The surface of the glutaredoxin-1-like protein covered by this nanobody combines a pair of short strands and the turn between them with neighbouring helices and loops. It presents isoleucines and cysteines among polar and charged side chains. Nothing here rests on measurement: every structure and effect is predicted.

The target sequence is: MPDQLVENKIRCDKVTLFIERGCHYCRNAEEMLKKYNFVPGSLEVVDITQRKDVQDYLQQRTGQRTLPVVFIGRCCIGGLSDLQNVDCKLPRILQQIGALR

The starting nanobody, of 120 residues, is: QVQLQESGGGLVQPGGSLRLSCAASGFPLSNYNLYWVRQAPEKGLEWVSTIRANGGSTYYKDSVKGRFTVSRDNAKNTLYLQMNSLKPEDAAQYYCAAQRLDPGGYTEYRGQGTQVTVSS

Folding the sequences together gives this model.
Amino acid sequence: MPDQLVENKIRCDKVTLFIERGCHYCRNAEEMLKKYNFVPGSLEVVDITQRKDVQDYLQQRTGQRTLPVVFIGRCCIGGLSDLQNVDCKLPRILQQIGALR
Amino acid sequence: QVQLQESGGGLVQPGGSLRLSCAASGFPLSNYNLYWVRQAPEKGLEWVSTIRANGGSTYYKDSVKGRFTVSRDNAKNTLYLQMNSLKPEDAAQYYCAAQRLDPGGYTEYRGQGTQVTVSS
């Protein structure tokens, strides 16, 4: 069930990044996030290239039409540009939600 | 003291309507992304609807589109879910939540829930 897959991965102490293979924006978002020392399991990169049903659910759930789709905690912040817009605040935000070591 | 308080649940017949309310105290709802989730017995949490801060864009799970309407009354600091054409599968404990990501950090609040029962 695509809704269960997405909703089970989103947690308040975690960053969840939905991507597709071959997506330049997705690679950039992943590289930005992997700079931090996450608690094991608090950063998850989910490849949904072959899951059109999950992609459709994410568009329904968030209004975001493209990948990547970024959740910080249970909040969808959008895609790469939205992640870039909070870049200077990321260390503080990630510490606050308990995602970093 | 920050709090979200749901109300408006109850027993309704199939095809009937209910309006859920979620009253916030201690913070202004207008600055938050707001959403409704639900949980039926022995089932996982299911997202139902979202209304964004700023601009107020709304999103709905496909199974409720056209039947449910999410809205916000900033003067009353209250989030609503109007539920029409209710079906047995809509029966659940309904929770509201508020989230914001801003320069002050990440904030999330959740209510205690209100029960919706749909039976003939």

Numbering is sequential along each chain and follows no antibody scheme. All substitutions are in the binder, whose three variable loops are CDR1, CDR2 and CDR3.

The first candidate, with Leu101Ile and Gly105Glu in CDR3, is predicted to be a far stronger binder than the starting design. The starting nanobody cannot be placed reliably on the target, whereas Ile101 now nestles among the target's Ile72, Cys75, Ile77 and Ile93, and Glu105 grazes its Ile93 and Gln96. A branched hydrocarbon plausibly suits this nonpolar patch, although the two contributions cannot be separated. Both substitutions are carried forward.

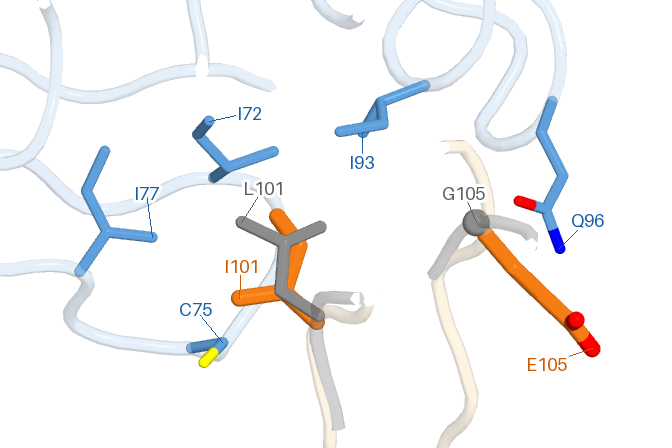
Leu101Ile and Gly105Glu, with old side chains in gray, new ones in orange, and target residues Ile72, Cys75, Ile77, Ile93 and Gln96 in blue. Throughout, dashed lines are the polar contacts of just the one model drawn; some don't hold up in repeat predictions, and the text doesn't count them.

The predicted effect of Glu108Ser, in CDR3, is strongly negative relative to the best design so far. Glu108 lies against the target's Arg74 and forms a salt bridge with it. Serine has neither the charge nor the reach, which may explain why the modelled binding mode becomes uncertain. Glutamate stays.

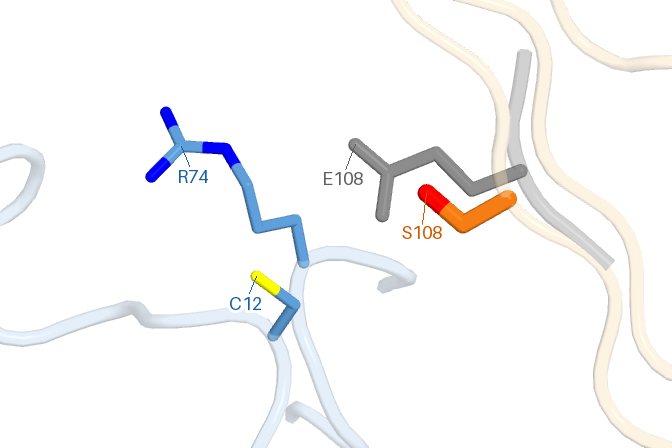
Glu108Ser beside target residues Cys12 and Arg74.

Gly104Thr, also in CDR3, merits attention because it is expected to impair binding severely. Gly104 only skims the target's helical residues Lys89, Arg92, Ile93 and Gln96, and with threonine no dependable complex emerges. The loop may need the small size or backbone freedom of glycine, which is retained.

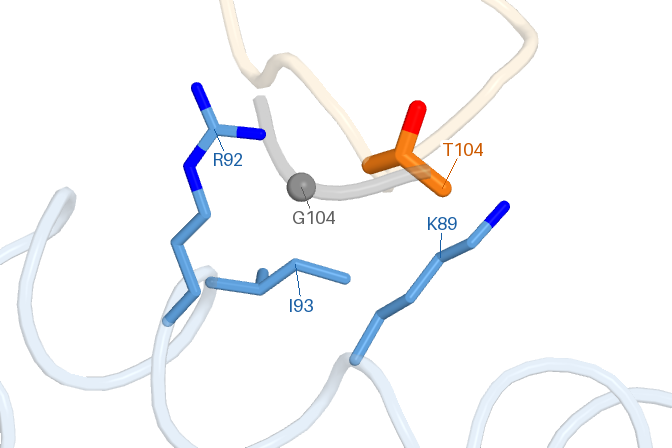
Gly104Thr with target residues Lys89, Arg92 and Ile93.

When CDR3 is altered by Tyr106Asn, the binder's predicted grip is greatly loosened. Tyr106 rests on the target's Gly73 and Ile97, hydrogen-bonds to the backbone of target Arg74, and uses its own backbone to bond with target Gln96. Asparagine is probably too small to span these partners. The variant has no well-defined placement and is set aside.

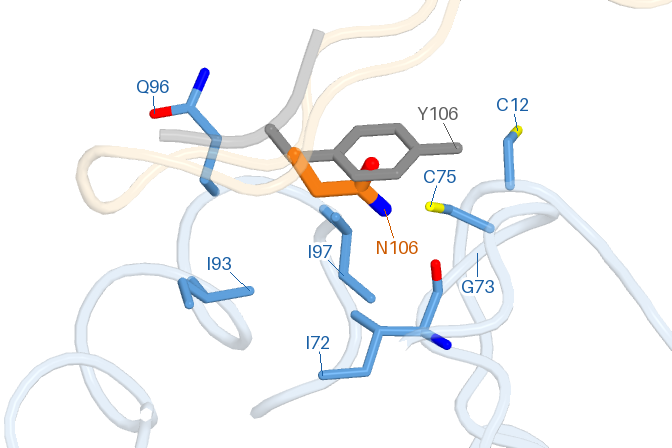
Tyr106Asn among target residues including Gly73, Gln96 and Ile97.

Modelled binding by the Tyr59Glu variant trails far behind that of the best design so far. In CDR2, Tyr59 covers Thr62 and Gly63 of a target loop. Exchanging its broad ring for a carboxylate leaves the complex unresolved, perhaps because this shallow contact needs a flat surface. Tyrosine is kept.

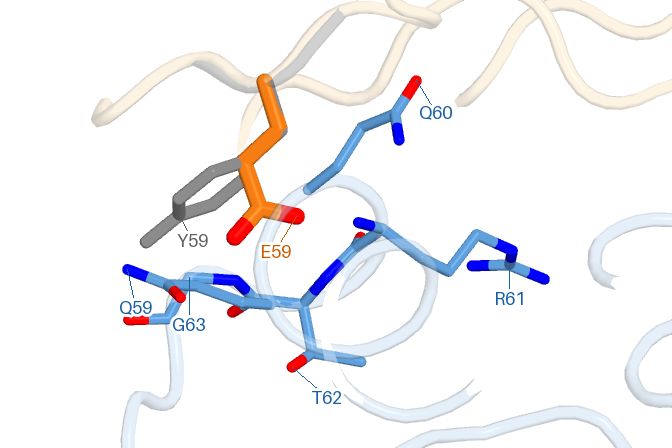
Tyr59Glu, laid onto the earlier design's pose, with target residues Gln59 through Gly63.

As long as Tyr35Arg is included, the binder is expected to fall well short of the best design so far. Tyr35, in CDR1, makes only glancing contact with the target's Arg61, Arg74 and Cys76. A positive charge near two target arginines could be repelled, though the variant's position is too uncertain to confirm this. The substitution is dropped.

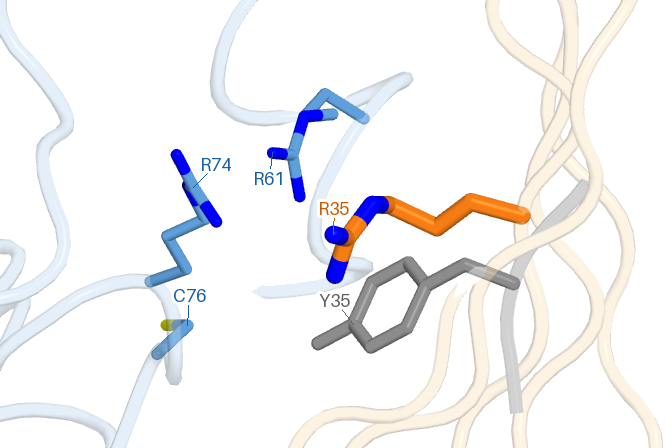
Tyr35Arg with target residues Arg61, Arg74 and Cys76.

The Glu108Tyr variant, set against the best design so far, is a much weaker predicted binder. Tyrosine offers bulk but cannot reproduce the salt bridge to the target's Arg74, and no convincing arrangement is found. Since small and large neutral replacements both fare badly, the charge of Glu108 seems to matter, and it remains.

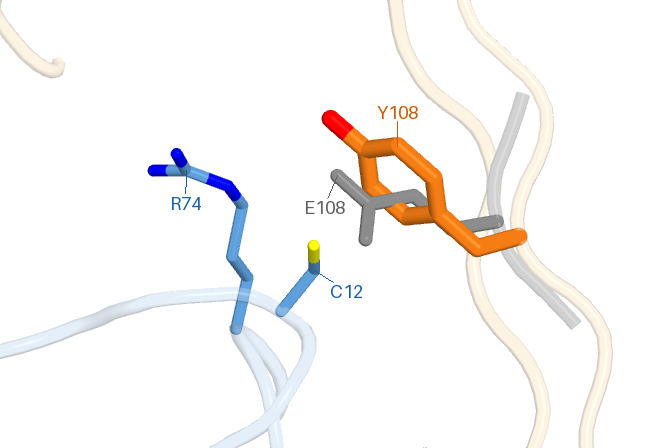
Glu108Tyr beside target residues Cys12 and Arg74.

The computed effect of Gln99Lys, in CDR3, is sharply negative. In the best design so far, Gln99 leans on the target's Arg74 and hydrogen-bonds to its backbone. Lysine would bring a like charge close to that arginine, a possible reason why the candidate lacks a settled orientation. It is not adopted.

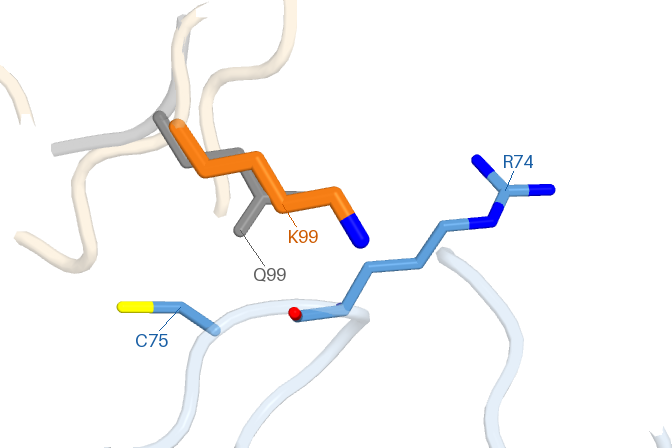
Gln99Lys, laid onto the earlier design's pose, with target residues Arg74 and Cys75.

Pro103Asp, in CDR3, is worth a look because it greatly improves predicted binding. Proline simply sits against the target's Lys89, whereas aspartate forms a salt bridge with it. The gain probably comes from pairing a negative side chain with this positively charged stretch of helix. This candidate becomes the best design so far.

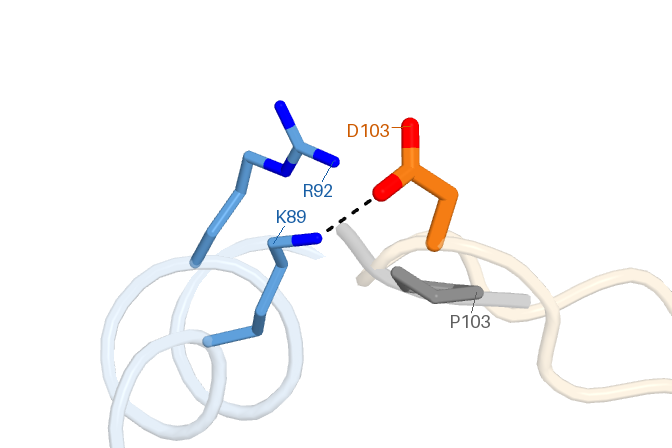
Pro103Asp with target residues Lys89 and Arg92.

The binder is next altered by Thr50Tyr and Tyr59Gln in CDR2, and its modelled hold is thereby much weakened. Beforehand, Thr50 brushes the target's Arg61 and Tyr59 lies over its Thr62 and Gly63; afterwards, no trustworthy interface can be described. Crowding at position 50, loss of the ring at 59, or both could be responsible. Neither substitution is kept.

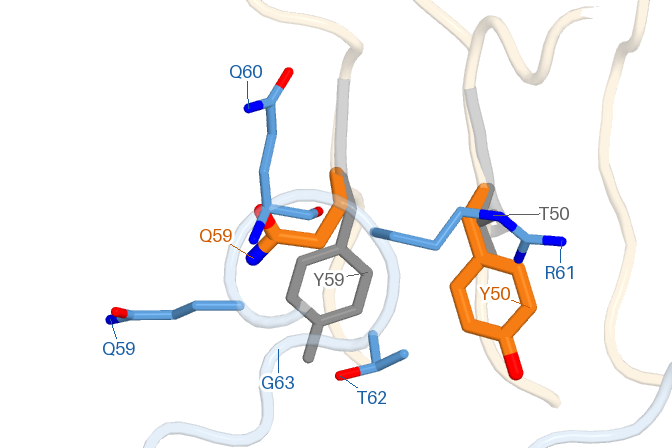
Thr50Tyr and Tyr59Gln, laid onto the earlier design's pose, with target residues Gln59 through Gly63.

Predicted binding by the candidate carrying Gln99Phe and Glu105His lags far behind that of the best design so far. Gln99 by now rests on the target's Cys75, as does the phenylalanine replacing it. His105 gains a hydrogen bond to target Gln96, which glutamate only grazes, but the binder's framework Lys61 no longer lies against target Asp3. The larger residue at 99 may shift the nanobody, although neither substitution is isolated. Both are discarded.

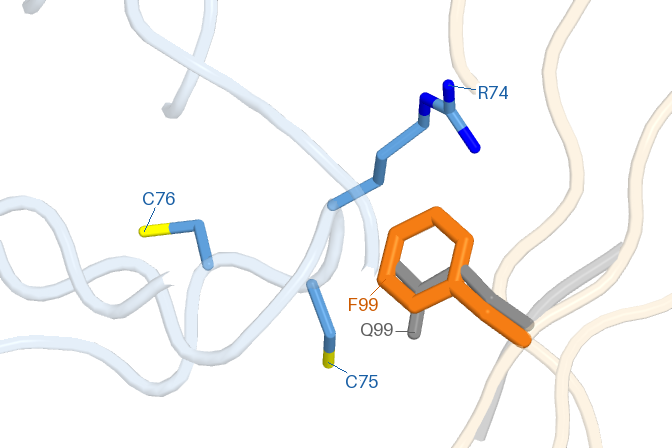
Gln99Phe with target residues Arg74, Cys75 and Cys76.

With Tyr106Asn included, this time alongside Asp103, the binder is expected to underperform the best design so far by a wide margin. The tyrosine's contacts with the target's Gly73, Arg74, Gln96 and Ile97 again give way to an indeterminate complex. The added salt bridge apparently cannot compensate, so Tyr106 stays.

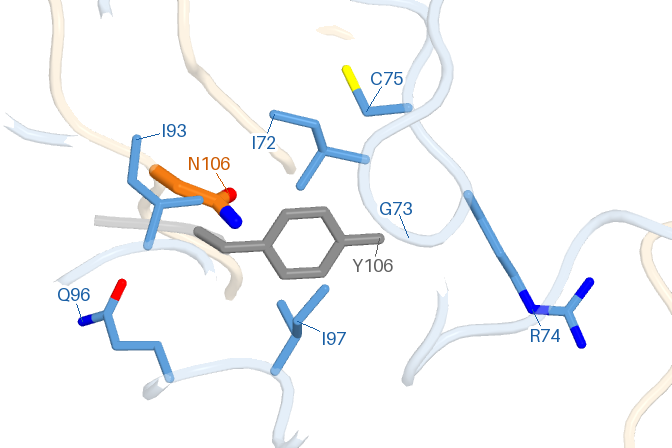
Tyr106Asn among target residues including Gly73, Arg74, Gln96 and Ile97.

The Gly104Phe variant is computed to be a far weaker binder than the best design so far. Phenylalanine presses against the target's Lys89 and Arg92, which glycine scarcely reaches. Elsewhere, binder Tyr35 closes onto target Arg61, while binder Lys61 loses its packing with target Asp3. As with threonine, a side chain here may disturb the loop or the seating of the nanobody, even though local contact increases. Glycine is kept.

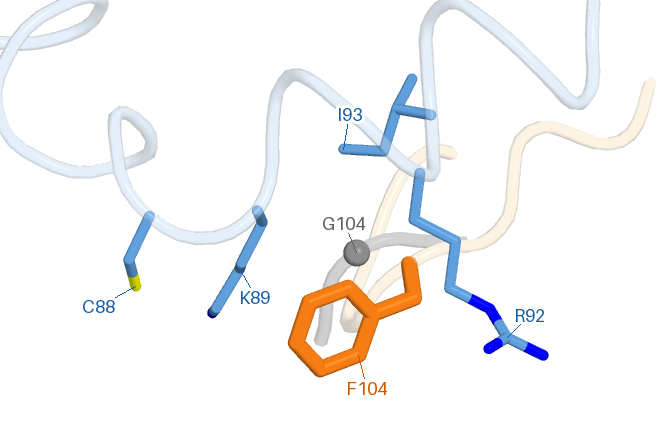
Gly104Phe with target residues Cys88, Lys89, Arg92 and Ile93.

The joint effect of Gln99Thr and Glu105Gly on predicted binding is negative, though less drastically so. Threonine preserves the contact with the target's Cys75, and glycine, like glutamate, lies at the fringe of its Ile93 and Gln96. The contacts do not explain the decline, and the pair is left behind.

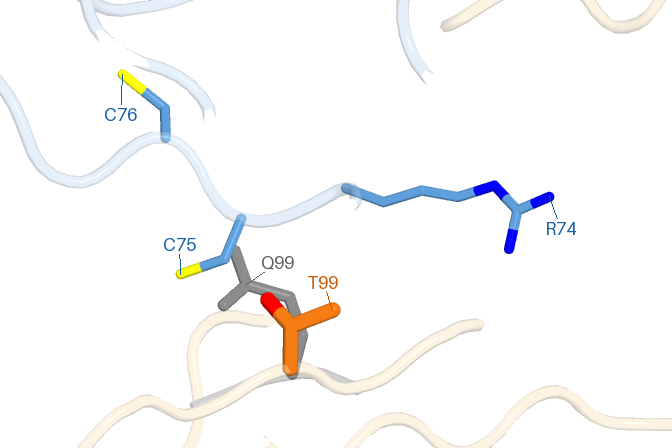
Gln99Thr with target residues Arg74, Cys75 and Cys76.

Gln99Val deserves notice because it improves modelled binding. Valine meets the target's Cys75 as glutamine does, and the binder's framework Leu45 gains a backbone hydrogen bond to target Gln4. A compact nonpolar side chain may suit the cysteine better and allow the framework to settle against the target. This candidate becomes the best design so far.

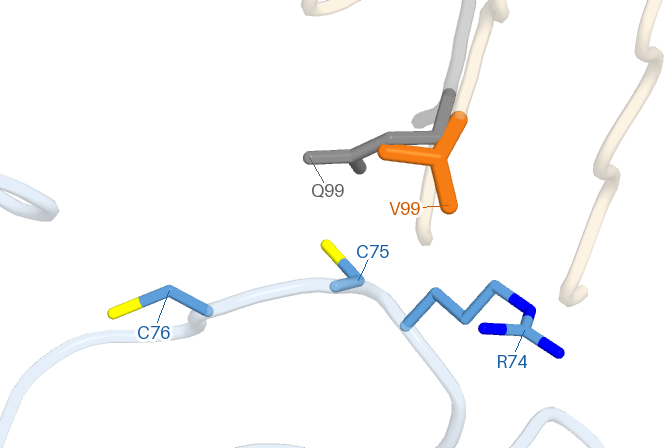
Gln99Val with target residues Arg74, Cys75 and Cys76.

Altering the binder by Tyr59Ser and Tyr106Leu greatly loosens its predicted grip. One ring is removed from the target's Thr62 and Gly63, and the other from its Gly73 and Ile97, while leucine's side chain cannot hydrogen-bond to the backbone of target Arg74. The variant cannot be positioned with any assurance and is set aside. This agrees with the single substitutions at both sites, although the share of each is unknown.

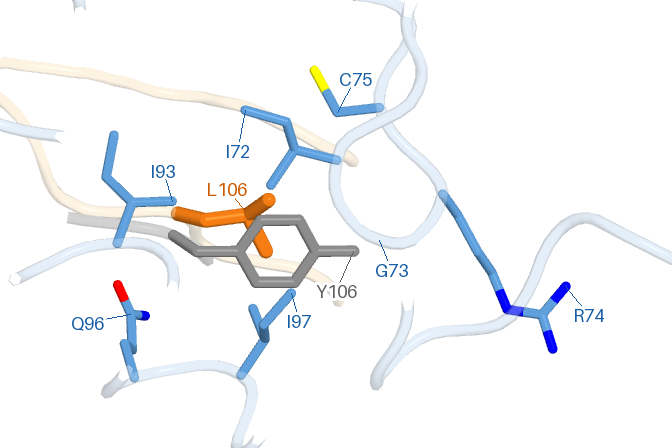
Tyr106Leu among target residues including Gly73, Arg74, Gln96 and Ile97.

The best design overall carries Gln99Val, Leu101Ile, Pro103Asp and Gly105Glu. It is predicted to bind far better than the starting nanobody, and its interface is modelled with confidence.

Its sequence is: QVQLQESGGGLVQPGGSLRLSCAASGFPLSNYNLYWVRQAPEKGLEWVSTIRANGGSTYYKDSVKGRFTVSRDNAKNTLYLQMNSLKPEDAAQYYCAAVRIDDGEYTEYRGQGTQVTVSS

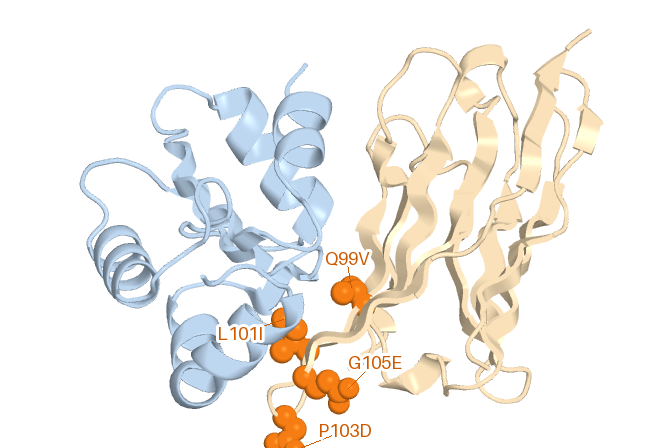
The whole final complex, with the target in pale blue, the binder in pale orange, and side chains that differ from the start as orange spheres.

Against this target, the predictions favor a CDR3 that combines nonpolar packing with complementary charges. Compact, branched side chains suit the strands, with Val99 on the target's Cys75 and Ile101 on its Ile72 and Cys75. Acidic residues at binder positions 103 and 108 pair with the target's Lys89 and Arg74, respectively. Tyrosine is preferred at 106, where it supplies both packing and hydrogen bonding, and at 59 in CDR2, over the target's Thr62 and Gly63.

The framework also carries part of the modelled interface, although no substitution tests it. Its Trp47 lies against the target's Tyr57, Gln60 and Arg61, its Lys61 forms a salt bridge with target Asp3, and its Leu45 and Asp62 make backbone hydrogen bonds to target Gln4 and Gln60, respectively. Binder Glu46 remains close to the like charge of target Asp3.

The predictions disfavor replacing Tyr59 or Tyr106, neutralizing Glu108, putting positive charge at binder positions 35 or 99 near the target's arginines, and adding bulk at position 104, where glycine fares best.